# Sequence changes in a nanobody against an NADPH-dependent FMN reductase-like protein

The target is an NADPH-dependent FMN reductase-like domain-containing protein.

Target sequence: MKKAVIIQGSSRTIGDTSLIVNYLANKCEIDVIDLNTKTIGQYDYEYRNADDDFIPTMTEIIANYDTIIFATPVYWYAMSGIMKDFFDRISDLLRTKKDLGRQLRGKNMAMISISNADDLVTGFNMPFVETAKYLGMTYLGDIHSWVENDTIPENVKTKIDNFANLLFLQK

Starting nanobody, numbered sequentially along the chain: QVQLQESGGGLVQAGGSLRLSCAASGSISSNYLVGWYRQAPGKQRELVAVIKNGRTGYADSVKGRFTISRDNAKNTVYLQMDSLRPEDTAVYYCNAVNISDFFESYWGQGTQVTVSS

A model of the two together, with the target as the first chain:
Amino acid sequence: MKKAVIIQGSSRTIGDTSLIVNYLANKCEIDVIDLNTKTIGQYDYEYRNADDDFIPTMTEIIANYDTIIFATPVYWYAMSGIMKDFFDRISDLLRTKKDLGRQLRGKNMAMISISNADDLVTGFNMPFVETAKYLGMTYLGDIHSWVENDTIPENVKTKIDNFANLLFLQK
Amino acid sequence: QVQLQESGGGLVQAGGSLRLSCAASGSISSNYLVGWYRQAPGKQRELVAVIKNGRTGYADSVKGRFTISRDNAKNTVYLQMDSLRPEDTAVYYCNAVNISDFFESYWGQGTQVTVSS
């Protein structure tokens, strides 16, 4: 089904991020791609990592989904290192893989951040908003979510449920 | 604060049409995602349609039959329901969510739609 995919960017496959991701994914029947299962290296000015998992992963995303939802823990007020490596590799789509990169135009982006509290970080969403704008994508919106004692609080579930309705918007 | 009041429900024969209205007491700015939900007896409430800034979305069960729209001058969101079926029978609720704060969510009291065969 060609609708939406969550890109899970946690250093652990199982944890608070996956708990939130699984809740959202099951609510909306959304596919999950876990970056922790991929070998994606840092951006390289000489493209020595061109044969790693980045291009195959982006090819799959672009071919199968209209909406890309980034799910990342908050580490030091920013996206995770694994998500940042993924984002830095978008430069490949502007340099050596321009035809693939152009296919992001018109697609949707959204983001969900995960931590252990309601600790809103002003400006956390800026890299996602500006990246969507630069790539010609529509930024649907974002939310901050959290897990307490391996459980998603009821008010956080309500927040995610409301956010899921935003993902229904199409143009 | 936003208060929502639905109207336009009623009894209609299959194949018929109804237009539901959701009138807001406060301004529904561009920051609001407005939606229609429905709840049939014995079932969970389900999303029907959403609108924000001219962008719309529909549940598969109603796509092509229902149209959501917004009249900013009247501060009202409409759900035009065409080609109604008995399975569309439900209480229909309007919902508005401030996307700047996804905790800020407002619900109407609902309007009954009954589609007879």
């Amino acid at each position: 089904m060609k609708k939406a995919v969550i890109i899970q960017g946690s250093s652990r496959t199982i944890g608070d991020t996956s708990l939130i991701v699984n809740y959202l994914a099951n609510k909306c029947e959304i596919d999950v791609i876990d970056l922790n299962t991929k070998t994606i290296g840092q951006y390289d000015y000489e493209y020595r990592n061109a044969d790693d998992d980045f291009i195959p992963t982006m090819t799959e995303i672009i071919a199968n989904y209209d909406t890309i939802i980034f799910a990342t823990p908050v580490y030091w007020y920013a996206m995770s290192g694994i998500m940042k490596d993924f984002f830095d590799r978008i430069s490949d789509l502007l340099r050596t893989k321009k035809d693939l990169g152009r296919q992001l135009r018109g697609k949707n982006m959204a983001m969900i951040s995960i931590s252990n509290a309601d600790d809103l970080v002003t400006g956390f969403n800026m890299p996602f908003v500006e990246t969507a704008k630069y790539l010609g994508m529509t930024y649907l919106g974002d939310i901050h979510s959290w897990v307490e004692n391996d459980t998603i609080p009821e008010n956080v579930k309500t927040k995610i449920d409301n956010f899921a309705n935003l993902l229904f918007l199409q143009k | 604060q936003v208060q929502l009041q639905e109207s336009g429900g009623g009894l209609v024969q299959a194949g018929g049409s109804l237009r539901l209205s959701c009138a807001a007491s406060g301004s529904i700015s561009s920051n609001y995602l407005v939606g229609w939900y429905r709840q049939a007896p014995g079932k969970q409430r389900e999303l029907v349609a959403v609108i924000k800034n001219g962008r719309t979305g529909y549940a598969d069960s109603v796509k092509g039959r229902f149209t959501i729209s917004r009249d900013n001058a009247k501060n009202t969101v409409y759900l035009q329901m065409d080609s109604l079926r008995p399975e569309d029978t439900a209480v229909y609720y309007c919902n508005a969510v401030n996307i700047s704060d996804f905790f800020e969510s407002y619900w109407g009291q609902g309007t009954q739609v009954t589609v007879s065969s």

All structures and binding effects described here are computed predictions, and none has been measured.

## 1. L33Y

The first change puts tyrosine at the binder's L33, a CDR1 residue lying against target N165, L166 and L169. The variant scores below the starting design, which remains the template, the best design so far and the basis for further changes. No reliable pose emerges, but the larger ring may crowd this helical surface.

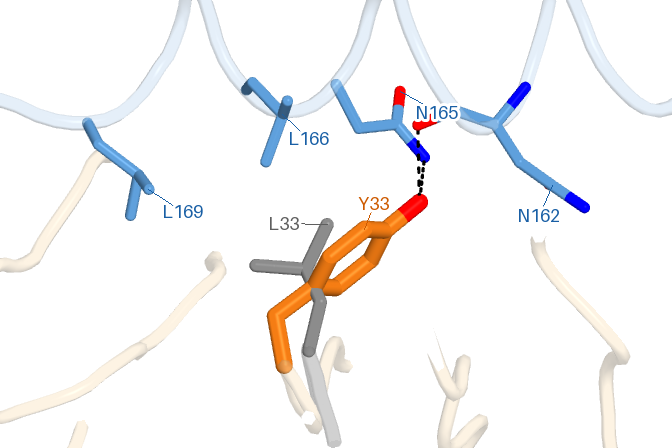
L33Y beside N165, L166 and L169, with the old side chain gray, the new one orange and target residues blue. Throughout, dashed lines are the polar contacts of just the one model drawn; the text counts only contacts that most of the models share.

## 2. V97S

In CDR3, V97 rests on target N162. Serine here is disfavored by the calculation. The binder cannot be placed with confidence, so a loss of valine's nonpolar packing is only a plausible cause.

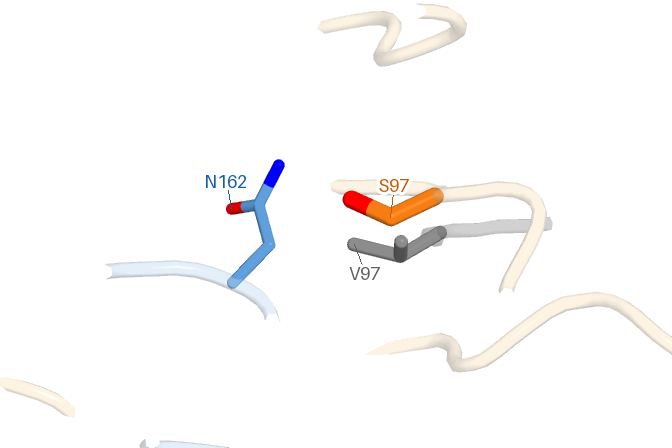
V97S beside target N162.

## 3. L33S, V50N and S105H

L33 contacts target N165, L166 and L169, V50 in CDR2 contacts F168 and L169, and S105 in CDR3 grazes N162. Changing all three gives a large predicted loss. The pose is uncertain, though two polar replacements probably cover the target's hydrophobic side chains poorly.

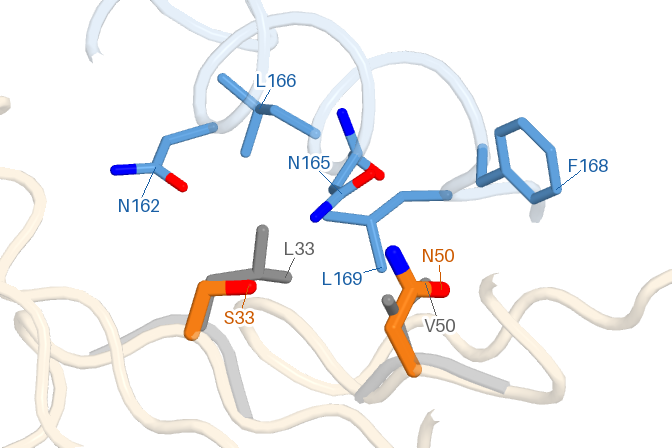
L33S and V50N overlaid on the template's pose, near target N165, L166, F168 and L169.

## 4. F103Y

This change adds a hydroxyl to F103 in CDR3, which touches target W146, N155 and K159. The modelled interaction is essentially unchanged, and the template stays. Y103 keeps only the K159 contact, suggesting that the other two contribute little.

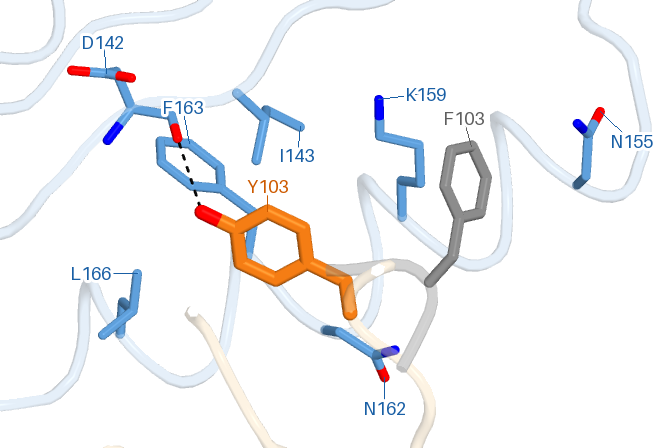
F103Y near target N155 and K159.

## 5. R55K, G57N and F103D

In CDR2, R55 lies against target L169 and K171, and G57 just reaches F168. F103 contacts target W146, N155 and K159. Together the changes bring a large predicted gain, and all three enter the template.

K55 adds a contact with target Q170, and N57 settles against F168. D103 still touches target K159, although it sits near the like-charged D118. Binder K52 gains target L166, while binder L47 loses F168. Fuller CDR2 packing and an acid beside a lysine may both help, but their effects are not separated.

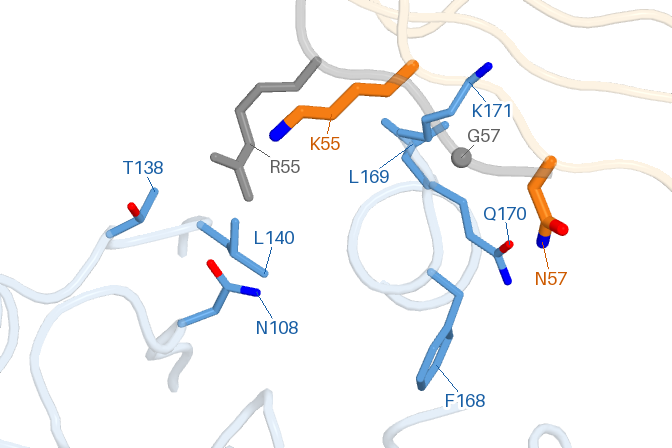
R55K and G57N near target F168, L169, Q170 and K171.

## 6. S29D and F102V

S29 in CDR1 has no stable target contact, whereas F102 in CDR3 sits among target I143, K159, N162, F163 and L166. The variant scores far below the template.

D29 also makes no lasting contact, and V102 retains only I143 and K159. Binder K55 loses target L169, and binder T56 loses its backbone hydrogen bond to Q170. Reduced contact in both loops may explain the result in this pose, although the added charge could contribute.

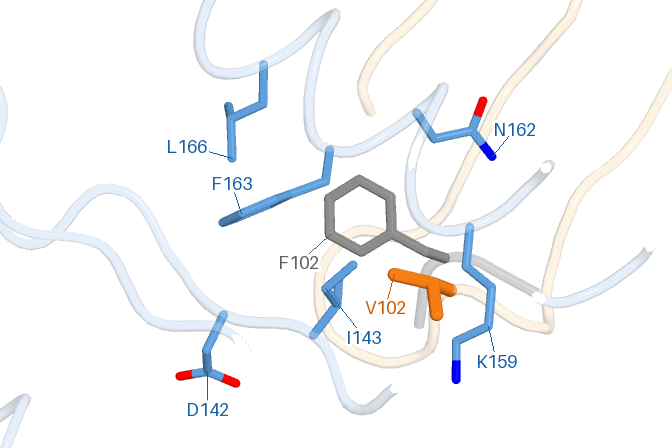
F102V among target I143, K159, N162, F163 and L166.

## 7. G54Y, F102L and D103W

G54 in CDR2 makes no consistent contact, F102 occupies the target patch around I143 and F163, and D103 touches target K159. With these changes the modelled interaction gets weaker.

Y54 only brushes target K171. L102 disengages, and W103 takes over all five former partners of F102. That exchange may distort the loop, but no single change can be blamed.

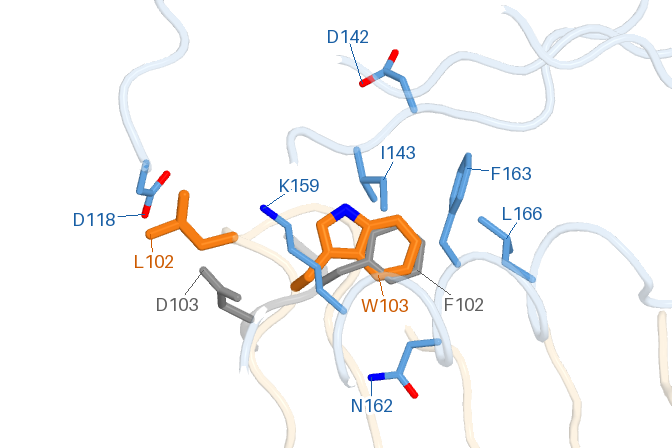
D103W and F102L near target D118, I143, K159 and F163.

## 8. F102W

Tryptophan replaces F102 against target I143, K159, N162, F163 and L166. The variant scores about level with the template and is not carried forward. W102 keeps these contacts and hydrogen-bonds to the backbone of target D142, while binder D103 loses K159. The two effects may cancel.

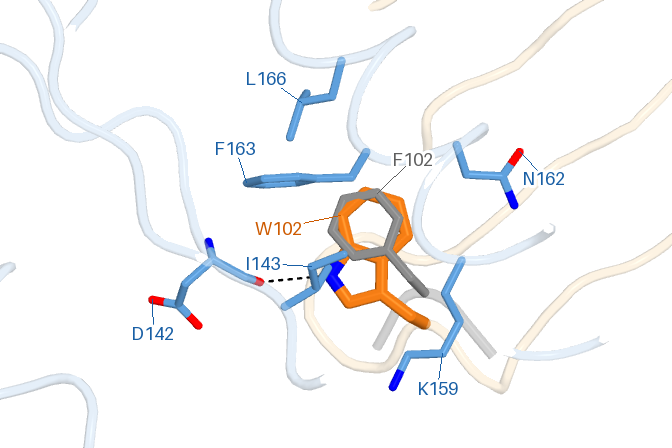
F102W beside target D142, I143, K159 and F163.

## 9. L33I and I99S

L33 lies on target N165, L166 and L169, and I99 in CDR3 also touches L166. The calculation strongly favors this pair of changes, and the variant becomes the template.

The pose shifts. I33 keeps N165 and L166, while S99 has no persistent contact. Binder L47 and V50 gain packing against target F168. Binder K55 exchanges packing for a hydrogen bond with target Q170, while T56 loses its bond to Q170 and K52 loses L166. The benefit may come from reseating the whole binder, with neither change tested alone.

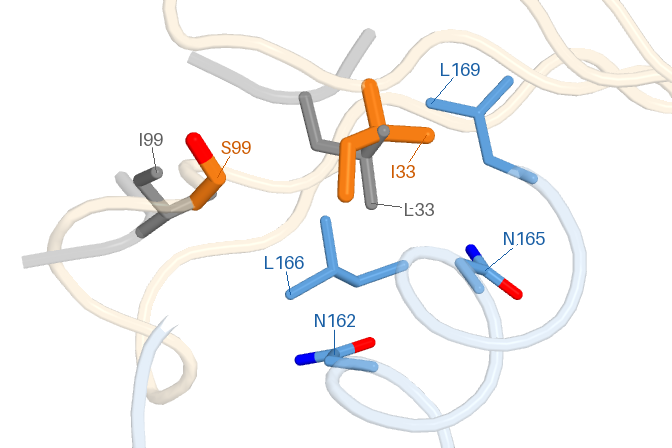
L33I and I99S near target N165, L166 and L169.

## 10. Y58N, F102Y and S105K

Y58 in CDR2 lightly touches target F168. F102 contacts target I143, N162, F163 and L166, and both its backbone and binder S105 hydrogen-bond to N162. The variant is far inferior by the score. It yields no dependable pose, so disrupted bonding around N162 is just one possible explanation.

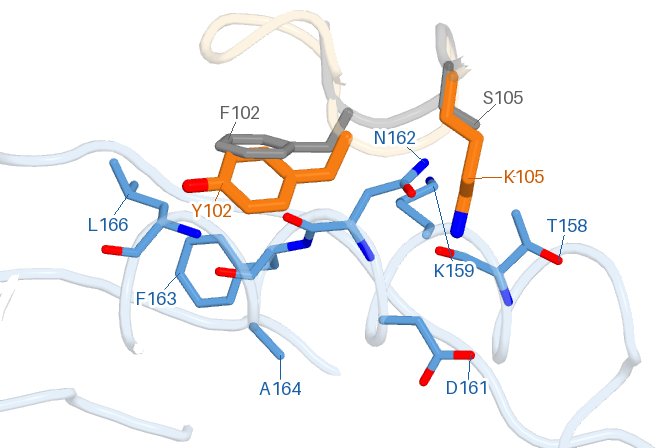
F102Y and S105K overlaid on the template's pose, near target D161, N162 and F163.

## 11. F102V

Valine is now tried alone at F102, which packs against target I143, N162, F163 and L166 and has a backbone hydrogen bond to N162. The modelled interaction gets stronger, and V102 joins the template.

V102 touches only F163, but binder I33 gains a backbone hydrogen bond to target N165. Framework Y37 now packs against target D161 and bonds to its backbone, while binder N57 loses packing with L169. The smaller side chain may let the binder settle along the helix. The contrast with variant 6 could reflect the shifted pose or the absence of S29D.

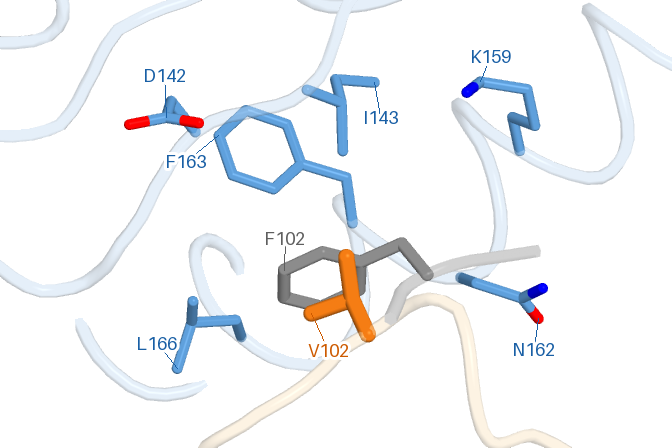
F102V near target I143, N162, F163 and L166.

## 12. V97A

Alanine shortens V97, which rests against target N162 and N165. The result is a large predicted loss.

A97 reaches only N162. Binder V102 gains target I143, but the salt bridge from framework R45 to target D161 disappears, as does packing of binder L47 with K27 and N57 with K171. Valine probably supports the binder's orientation, consistent with the loss for serine.

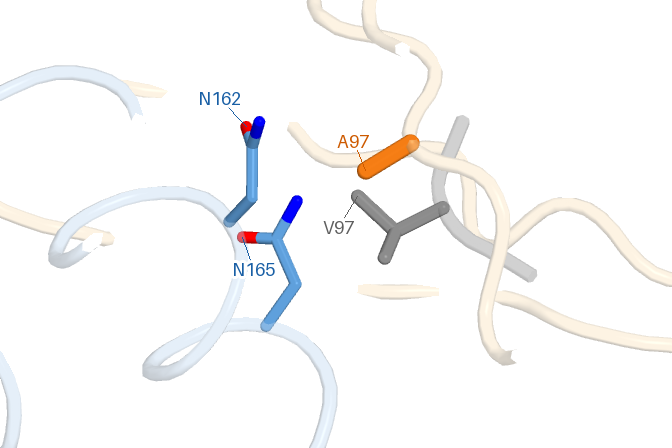
V97A beside target N162 and N165.

## 13. D103W

In this template, D103 makes only marginal contact with target K159. Tryptophan here scores below aspartate. W103 packs against K159, but binder S105 loses its packing with target N162. The bulk may disturb CDR3, and removing an acid near the lysine may also cost something.

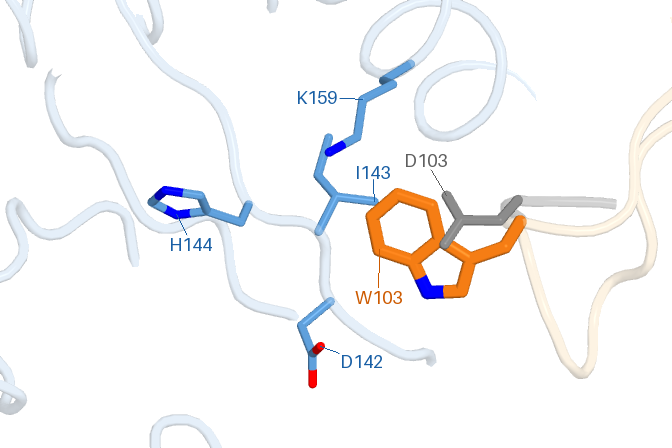
D103W near target I143, H144 and K159.

## 14. I33N, K55S and A59Y

I33 covers target N165, L166 and L169, K55 touches L169, and A59 in CDR2 skims E29, F168 and K171. The calculation disfavors the combination.

N33 hydrogen-bonds to the backbone of N165 but lacks isoleucine's packing. S55 keeps L169, and Y59 leans on E29. Binder N95 and V102 gain contacts, whereas Y37 loses its bond to target N165 and N57 lets go of K171. Lost hydrophobic cover at position 33 is a likely contributor.

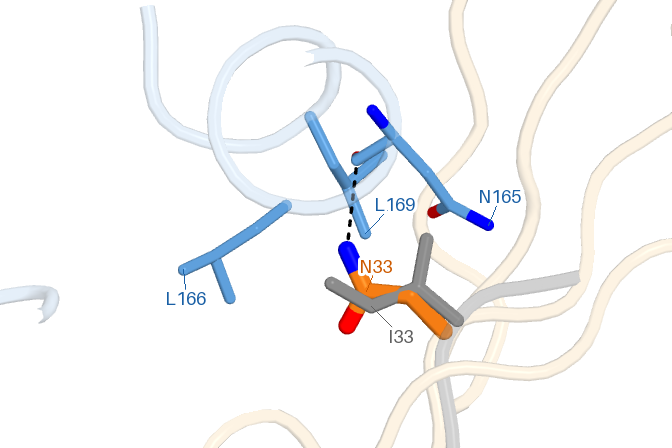
I33N beside target N165, L166 and L169.

## 15. G35E, Y58L and V102L

G35 in CDR1 just meets target N165, the Y58 backbone hydrogen-bonds to target K171, and V102 touches target F163. The modelled interaction becomes much weaker, and no trustworthy pose is found. Glutamate may lack room beside N165, although either leucine could share responsibility.

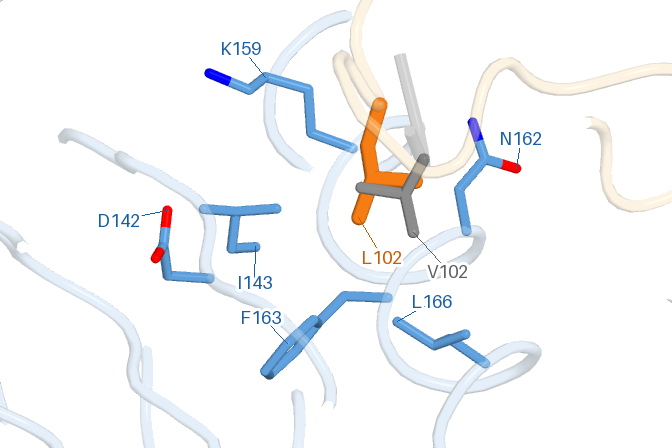
V102L near target I143, N162 and F163.

## 16. V50Y and V97M

Both valines are enlarged: V50 lies against target N165, F168 and L169, and V97 against N162 and N165. The variant scores far below the template. Its geometry is unresolved, but bulkier residues plausibly hold the binder away from the helix.

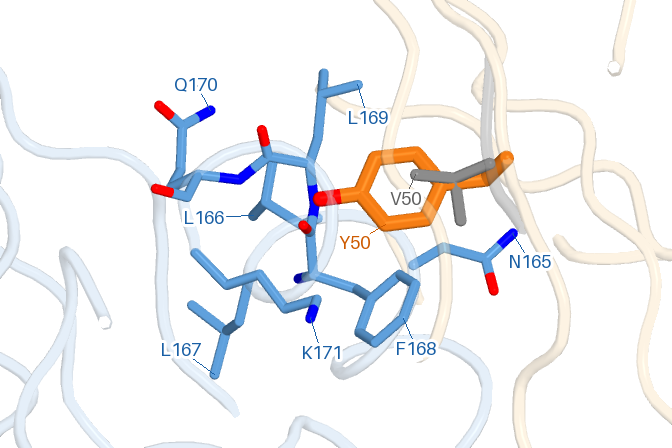
V50Y overlaid on the template's pose, near target N165, F168 and L169.

## 17. G35Y

Tyrosine replaces G35, which has only a glancing contact with target N165. This single change is strongly disfavored by the calculation. No clear pose results, but this outcome and the G35E variant both fit a site with little room for a side chain.

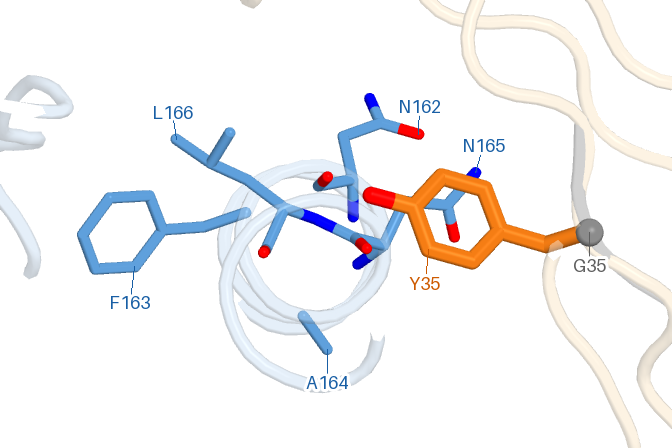
G35Y overlaid on the template's pose, near target N162, N165 and L166.

## Final design and interface requirements

The best design by the calculation is variant 11, which carries L33I, R55K, G57N, I99S, F102V and F103D. It scores far above the starting nanobody, and its interface is predicted with confidence.

Final sequence: QVQLQESGGGLVQAGGSLRLSCAASGSISSNYIVGWYRQAPGKQRELVAVIKNGKTNYADSVKGRFTISRDNAKNTVYLQMDSLRPEDTAVYYCNAVNSSDVDESYWGQGTQVTVSS

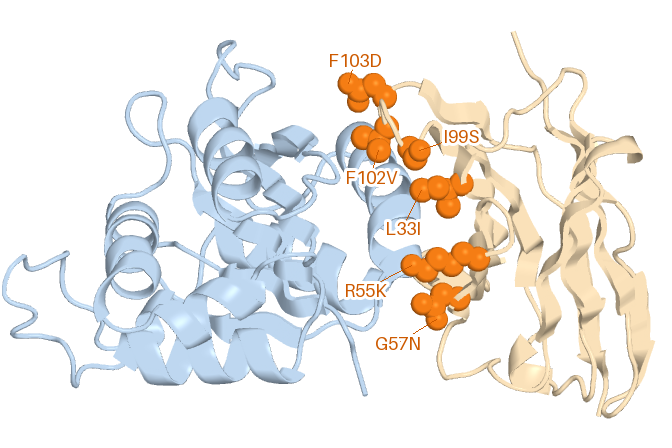
The final complex, with the target pale blue, the binder pale orange and side chains that differ from the start as orange spheres.

The predictions favor a binder that fits closely along the target helix from D161 to L169. Compact aliphatic side chains suit binder positions 33, 50 and 97, which together cover target N162, N165, L166, F168 and L169, with L47 also meeting F168. Glycine is preferred at position 35.

Polar contacts surround this core. Binder Y37 and N95 hydrogen-bond to target N165, S105 and W107 bond to N162, and R45 pairs with D161. Binder N57 bonds to the backbone of the target's C-terminal end. Most of these roles are inferred from the model and were not tested individually.

Position 102 appears to depend on context: phenylalanine and tryptophan score alike in the earlier pose, while valine is favored over phenylalanine in the later one. At 103, aspartate scores above tryptophan. The predictions argue against large side chains at 35, aromatic or polar replacements at 33 and 50, and shrinking V97, although the evidence on position 50 and on polar residues at 33 comes only from combined changes.